# Side-chain replacements in a minibinder against an SRPBCC family protein

The binder covers a largely hydrophobic helical surface, together with neighboring loops, on an SRPBCC family protein from Rhodospirillales. It is a 91-residue minibinder that meets this surface mainly through its first two helices.

Target sequence: MTISVDIHRDKREVIAAAYDRVSGLMDDLPATLAHFPSLETLAPLGDERYHWKLSPLGPITHRVRIDFATAFKVERHKGHLSFEPVKGVGSAAIGGRILLQPLDGERTQLQMTIKGTVHVPLSFLLKPLAAPIVAREFNGLVDGFVANLQRAHL

Starting binder sequence: QKEDPFDELFEAFERFEEIFERLKERDPEAAEIAEDKFEALAAKFAAPMKKIDDDDDDDEDEVEFVIEHIIKLLEELIKFLKKKLEEKKEQ

Structure prediction before any mutation:
Amino acid sequence: MTISVDIHRDKREVIAAAYDRVSGLMDDLPATLAHFPSLETLAPLGDERYHWKLSPLGPITHRVRIDFATAFKVERHKGHLSFEPVKGVGSAAIGGRILLQPLDGERTQLQMTIKGTVHVPLSFLLKPLAAPIVAREFNGLVDGFVANLQRAHL
Amino acid sequence: QKEDPFDELFEAFERFEEIFERLKERDPEAAEIAEDKFEALAAKFAAPMKKIDDDDDDDEDEVEFVIEHIIKLLEELIKFLKKKLEEKKEQ
């Protein structure tokens, strides 16, 4: 028995580093994606596709494992990184984009949108209580990713 | 925090769900009432959680307060279910 929870997180943050330095995150996707908290494994599938397996998430009494795959497209000259869910893989369908923009010689603006659906093995009765919890957990992973990127450029 | 409030919430829910499933078999009409009460309780959880998550400042004390309140409501609902089950035993 699984329930489906929609997720959506928008971030707009400043990284205290020059654009040329920050845009390097688009050159090595595995290294960049390793900044996601709770990432247990990241396996390449070819054609800029990656399978993600997260460490068990949630409270000790009700931990769940989430995995999914994403297909990335990098437009290095525009500072754009986008990704789409790979259908039929895992317990979530996650897509989004990252946009990088120079602010000045020492700062870069990062805009990030992540949207998707997460399937968790919970009874349908629990859905109204669990949905905000799952959303908060996922939002924390996204926030942690951005924070880790900011820290990496200090 | 010495104990994760989400763990406490899920434990309370598991107790509720166990009793709810037994009530559904013995008194489906009372189970429908209990389900409606649970959905109202869940709405009281979802709204403030979204507001906290949307704020610039994610305050764990606010989250804990909301969860503690919901647990109290859930315990009251569990008492309701237990009372209904006891009434069916006597019939």

Every complex described here is a computed structure, and every outcome is a prediction rather than a measurement. Each step modifies the best design so far and is compared with it.

## Step 1: F38Y

F38Y is computed to be unfavorable. In helix 2, Phe38 rests against target Leu125 and Leu129. Tyrosine keeps both contacts and hydrogen-bonds to the Leu125 backbone, but binder Leu9 loses target Leu129. The new bond may not compensate for the disturbed packing.

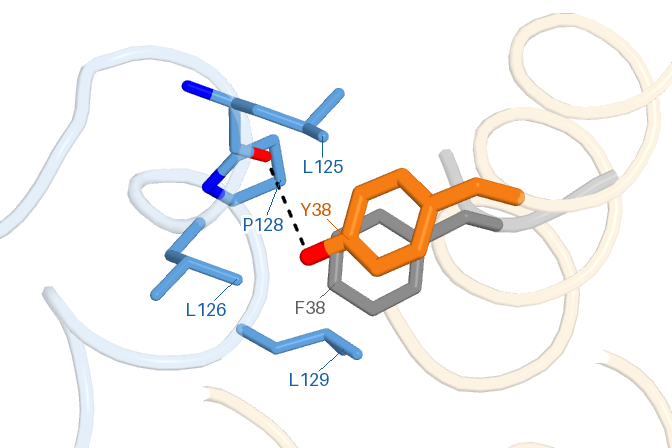
F38Y, with the old side chain in gray, the new one in orange, and target Leu125, Leu126, Pro128 and Leu129 in blue. Dashes in these pictures mark polar contacts in a single prediction; the description keeps to bonds found in a majority of the models.

## Step 2: F10Y+F16A

F10Y+F16A gives a large predicted loss. In helix 1, Phe10 contacts target Pro59, His62, Leu126 and Ile133, while Phe16 covers target Leu125. The variant cannot be placed reliably. Burying a hydroxyl, removing a ring, or both could be responsible.

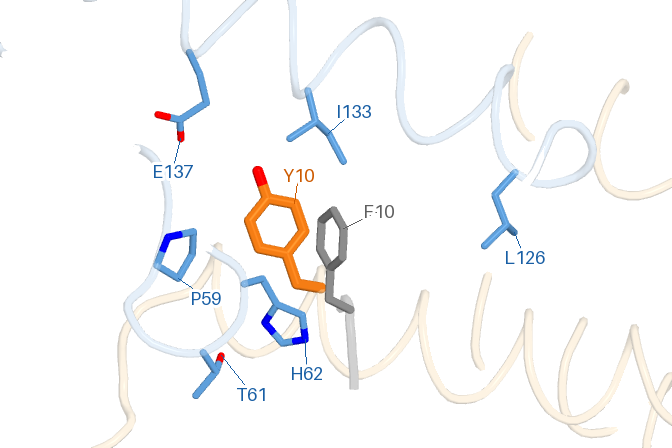
F10Y with target Pro59, Thr61, His62, Leu126, Ile133 and Glu137.

## Step 3: D7A+L9M

With D7A+L9M, the design is predicted to bind far worse. Asp7 ties helix 1 to target Ile60 and Thr61 through hydrogen bonds, and Leu9 meets target Leu129. No dependable complex emerges. Alanine lacks the carboxylate and methionine is more flexible than leucine, but their effects cannot be separated.

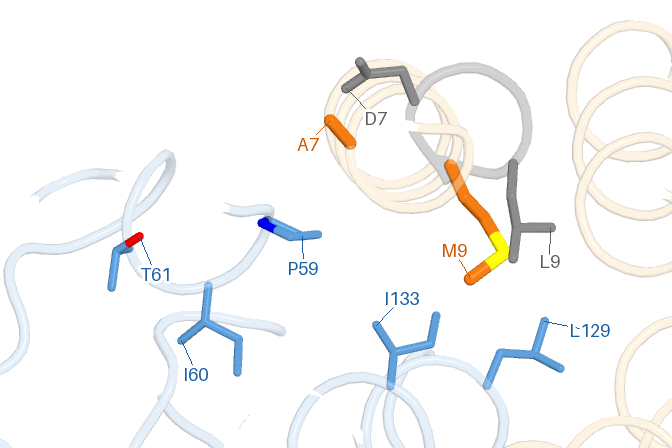
D7A+L9M with target Pro59, Ile60, Thr61, Leu129 and Ile133.

## Step 4: A46R

A46R is predicted to be strongly deleterious. Ala46, in helix 2, lies against target Pro132. The variant's placement is uncertain, but a long, charged side chain plausibly does not fit this close contact.

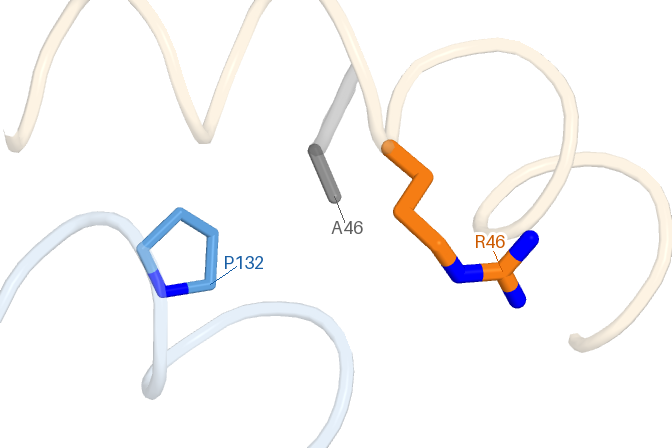
A46R laid onto the earlier design's pose, beside target Pro132.

## Step 5: F13H

F13H makes the design much less likely to bind, by the model. Phe13 reaches from helix 1 to target Leu125, Leu126 and Leu129, whereas the variant has no well-defined binding mode. In this background, the smaller, polar imidazole probably suits the leucine cluster poorly.

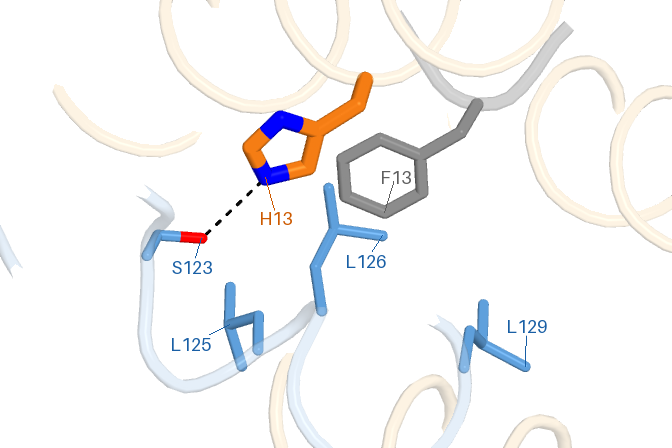
F13H with target Ser123, Leu125, Leu126 and Leu129.

## Step 6: E11G

E11G brings a predicted loss. Glu11 only grazes target Thr61, and glycine makes no lasting contact. So small a contact explains little, and the cost may instead come from glycine destabilizing helix 1.

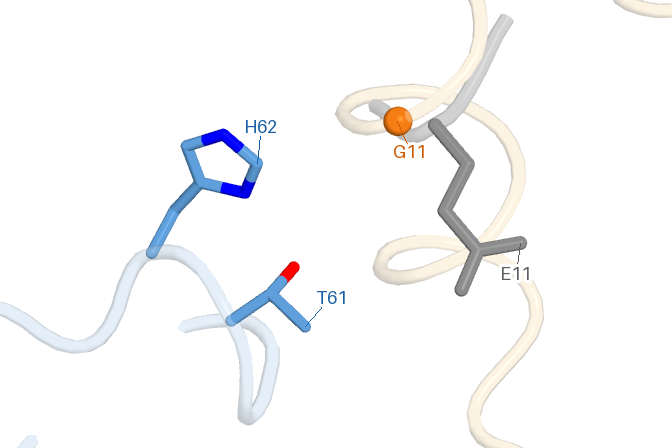
E11G near target Thr61 and His62.

## Step 7: E17M

The E17M variant is predicted to bind worse. In helix 1, Glu17 hydrogen-bonds to target Ser123. Methionine trades that bond for contact with target Leu125, which binder Phe13 loses. A polar partner appears more useful at this edge of the patch than extra hydrophobic surface.

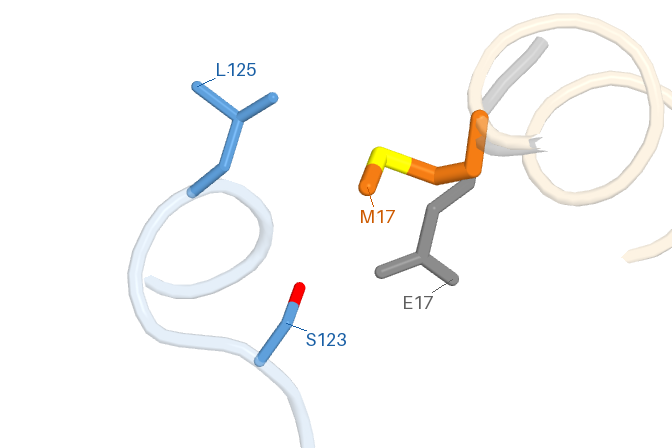
E17M beside target Ser123 and Leu125.

## Step 8: E17N+F45L

E17N+F45L is computed to be highly unfavorable. Asparagine may be too short to keep the bond from Glu17 to target Ser123. In helix 2, leucine offers less surface than Phe45 to target Leu129, Pro132 and Ile133. The variant has no reliable placement, and neither replacement can be singled out.

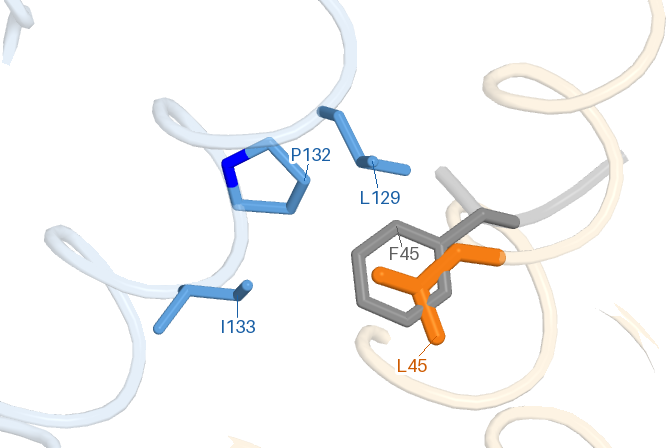
F45L with target Leu129, Pro132 and Ile133.

## Step 9: F6I+D53V

F6I+D53V yields a predicted gain, and both replacements are carried forward. In helix 1, Phe6 contacts target Pro59 and Ile133, whereas Ile6 contacts Ile133 and Glu137. In helix 2, Asp53 only brushes the target, but Val53 rests on target Pro132 and forms a backbone hydrogen bond with Asn139.

Binder Leu9, Phe10 and Phe13 also gain contacts with target Ile133, Leu122 and Ala130, respectively, while binder Asp7 loses its bonds to Thr61 and its packing against Ile60. The binder seems to settle into broader hydrophobic contact, although either replacement could drive this.

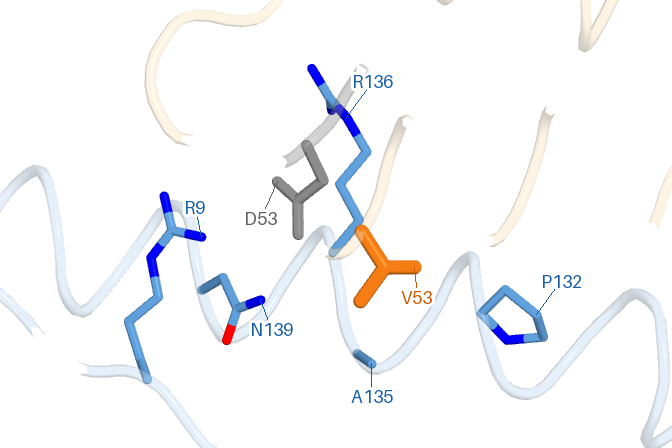
D53V with target Arg9, Pro132, Ala135, Arg136 and Asn139.

## Step 10: V53Y

V53Y is predicted to be deleterious. Tyrosine still touches target Pro132 but loses the backbone bond to Asn139. Binder Leu9 and Val63 also part from target Ile133 and Arg136, respectively, suggesting that the bulky ring displaces the end of helix 2.

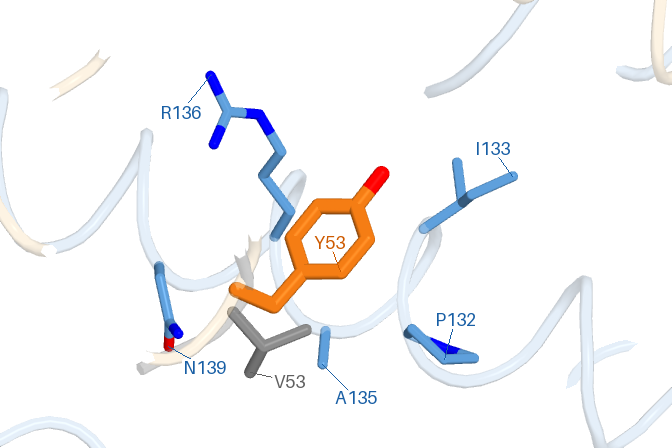
V53Y with target Pro132, Ile133, Ala135, Arg136 and Asn139.

## Step 11: A46R

On the present background, A46R is computed to be favorable and is retained. Unlike in step 4, Ala46 has no stable target contact, which may leave room for arginine on helix 2. Arg46 makes none either, although binder Asp7 regains its packing against target Ile60. Direct contacts do not explain the gain.

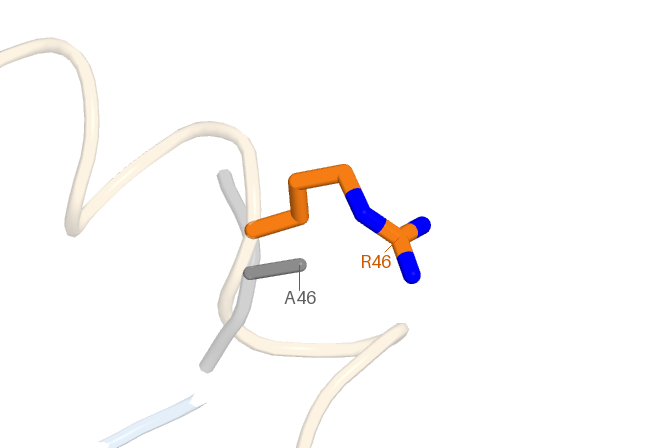
A46R, with no target residue close enough to draw.

## Step 12: E18S

E18S is predicted to be neutral and is not kept. Neither glutamate nor serine at this helix 1 position engages the target steadily, consistent with a site outside the interface.

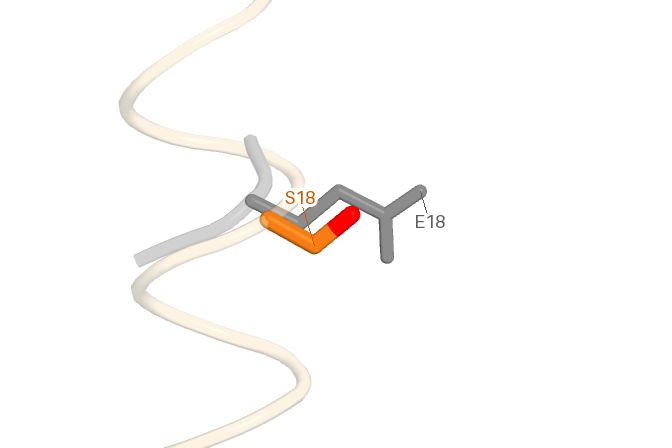
E18S, with no target residue within drawing range.

## Step 13: L9F

L9F produces a large predicted loss. Leu9 lightly touches target Ile133, while phenylalanine reaches Leu126, Leu129 and Ile133, and binder Glu60 gains a salt bridge to target Arg136. However, binder Phe13 loses target Leu129 and Ala130, and binder Asp7 no longer rests against target Ile60. The added ring apparently competes with its helix 1 neighbor for the same surface.

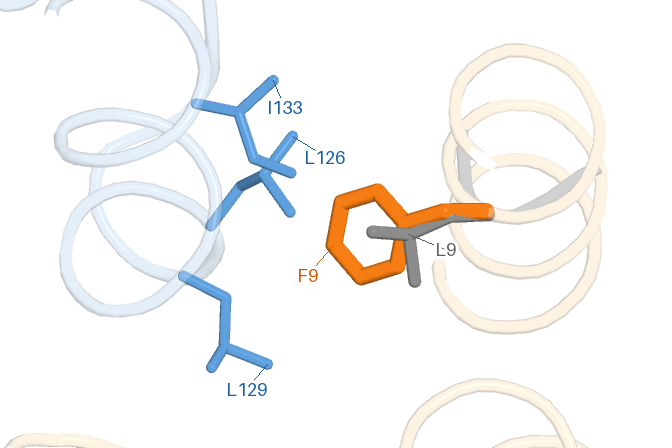
L9F with target Leu126, Leu129 and Ile133.

## Step 14: D56W

By the model, D56W leaves the design less likely to bind. Asp56, in the loop after helix 2, forms salt bridges with target Arg9 and Lys11, despite lying near the target's acidic Glu13 and Asp143. Tryptophan instead lies against target Arg136, Gly140 and Asp143. The lost charge pairs seem to be worth more than this packing.

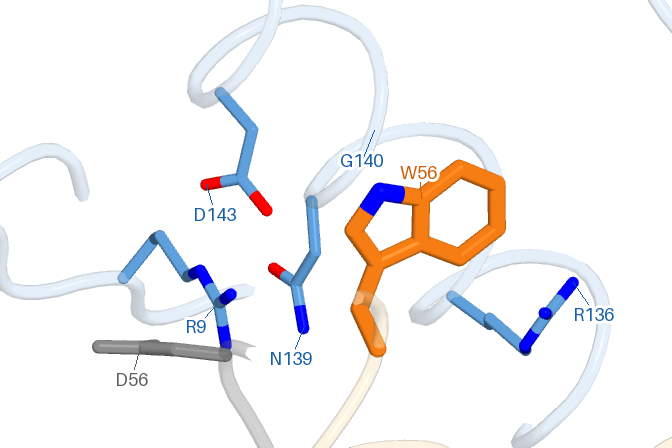
D56W, with the old binder laid onto the new pose, near target Arg9, Arg136, Asn139, Gly140 and Asp143.

## Step 15: E14D

E14D is predicted to be beneficial and is carried forward. Glu14, in helix 1, has only marginal contact with target His62, whereas aspartate hydrogen-bonds to it. The charge is unchanged, so the shorter side chain probably positions its carboxylate better.

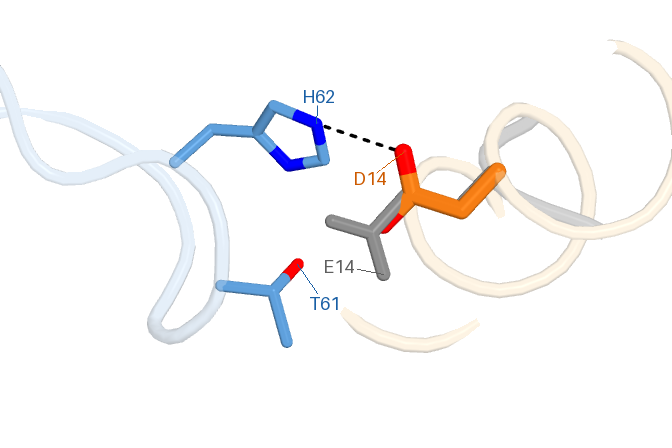
E14D beside target Thr61 and His62.

## Step 16: F13H+F38Y

F13H+F38Y is predicted to bind about as well as the best design so far and is not adopted. His13 keeps target Leu126 and Leu129 and exchanges Ala130 for Leu125. Tyr38 bonds to the target's Leu125 backbone but loses Leu126 and Leu129. Elsewhere, binder Glu11 and Asp14 gain packing against target Thr61 and His62, while helix 2 sheds further contacts. These shifts may offset one another, although each replacement alone is unfavorable in the starting design.

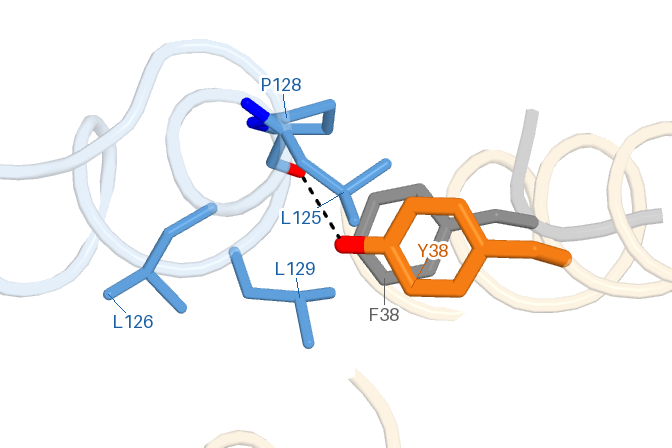
F38Y with target Leu125, Leu126, Pro128 and Leu129.

## Step 17: F38Y+K50N

F38Y+K50N is computed to be unfavorable. Tyr38 preserves the contacts of Phe38 with the target leucines, adds Pro128 and bonds to the Leu126 backbone. Binder position 50, also in helix 2, has no persistent target contact before or after. The contacts do not account for the loss.

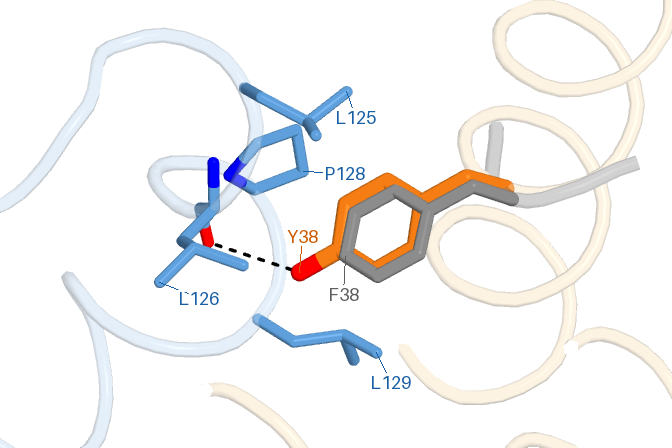
F38Y beside target Leu125, Leu126, Pro128 and Leu129.

## Step 18: F13H+E17Q

F13H+E17Q is predicted to bind much worse. His13 retains target Leu126 but loses Leu129 and Ala130, and Gln17 lacks the bond that Glu17 makes to target Ser123. Binder Phe10 also leaves target Ile133, and binder Leu41 and Ala42 leave Leu129. Together, the replacements appear to loosen the packing of both helices against the target.

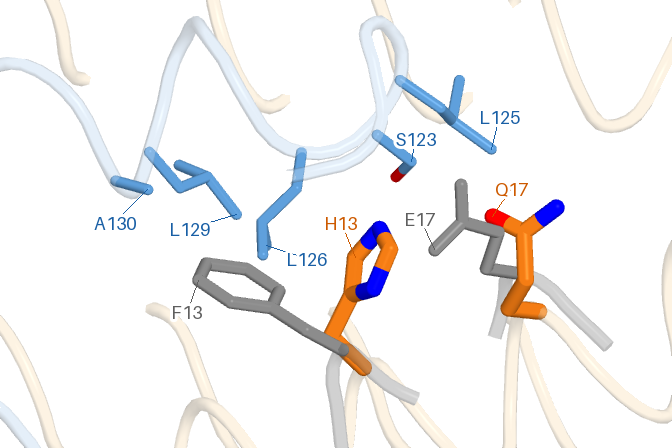
F13H+E17Q with target Ser123, Leu125, Leu126, Leu129 and Ala130.

## F6I+E14D+A46R+D53V

The best design overall is that of step 15, carrying F6I+E14D+A46R+D53V. It is predicted to bind far better than the starting design, and its interface is modeled with confidence.

Final binder sequence: QKEDPIDELFEAFDRFEEIFERLKERDPEAAEIAEDKFEALAAKFRAPMKKIVDDDDDDEDEVEFVIEHIIKLLEELIKFLKKKLEEKKEQ

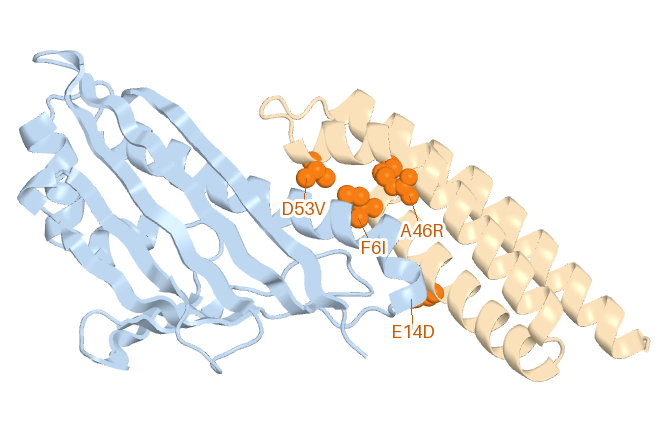
The whole final complex, with the target in pale blue, the binder in pale orange and the side chains of F6I+E14D+A46R+D53V as orange spheres.

## What the target wants from a binder

The predictions favor a hydrophobic center over target Leu125, Leu126, Leu129, Ala130 and Ile133. Binder Phe10, Phe13 and Phe38 supply it, flanked by Ile6, Phe16 and Phe20. A compact hydrophobic residue at binder position 53 extends the interface along target Pro132, although the gain with Val53 is not separated from that with Ile6.

Around this center, they favor acidic side chains of suitable reach: binder Asp7 for the target's Ile60 backbone, Asp14 for His62, Glu17 for Ser123, Asp56 for Arg9 and Lys11, and Asp58 for Arg136.

They disfavor large aromatic residues at binder positions 9, 53 and 56, glycine at 11 and methionine at 17. Variants with more polar rings at 10, 13 or 38 are neutral at best. Arginine at 46 is favored only in the background where that position no longer rests on target Pro132. Added contacts tend to bring no predicted benefit when they displace existing packing or charge pairs.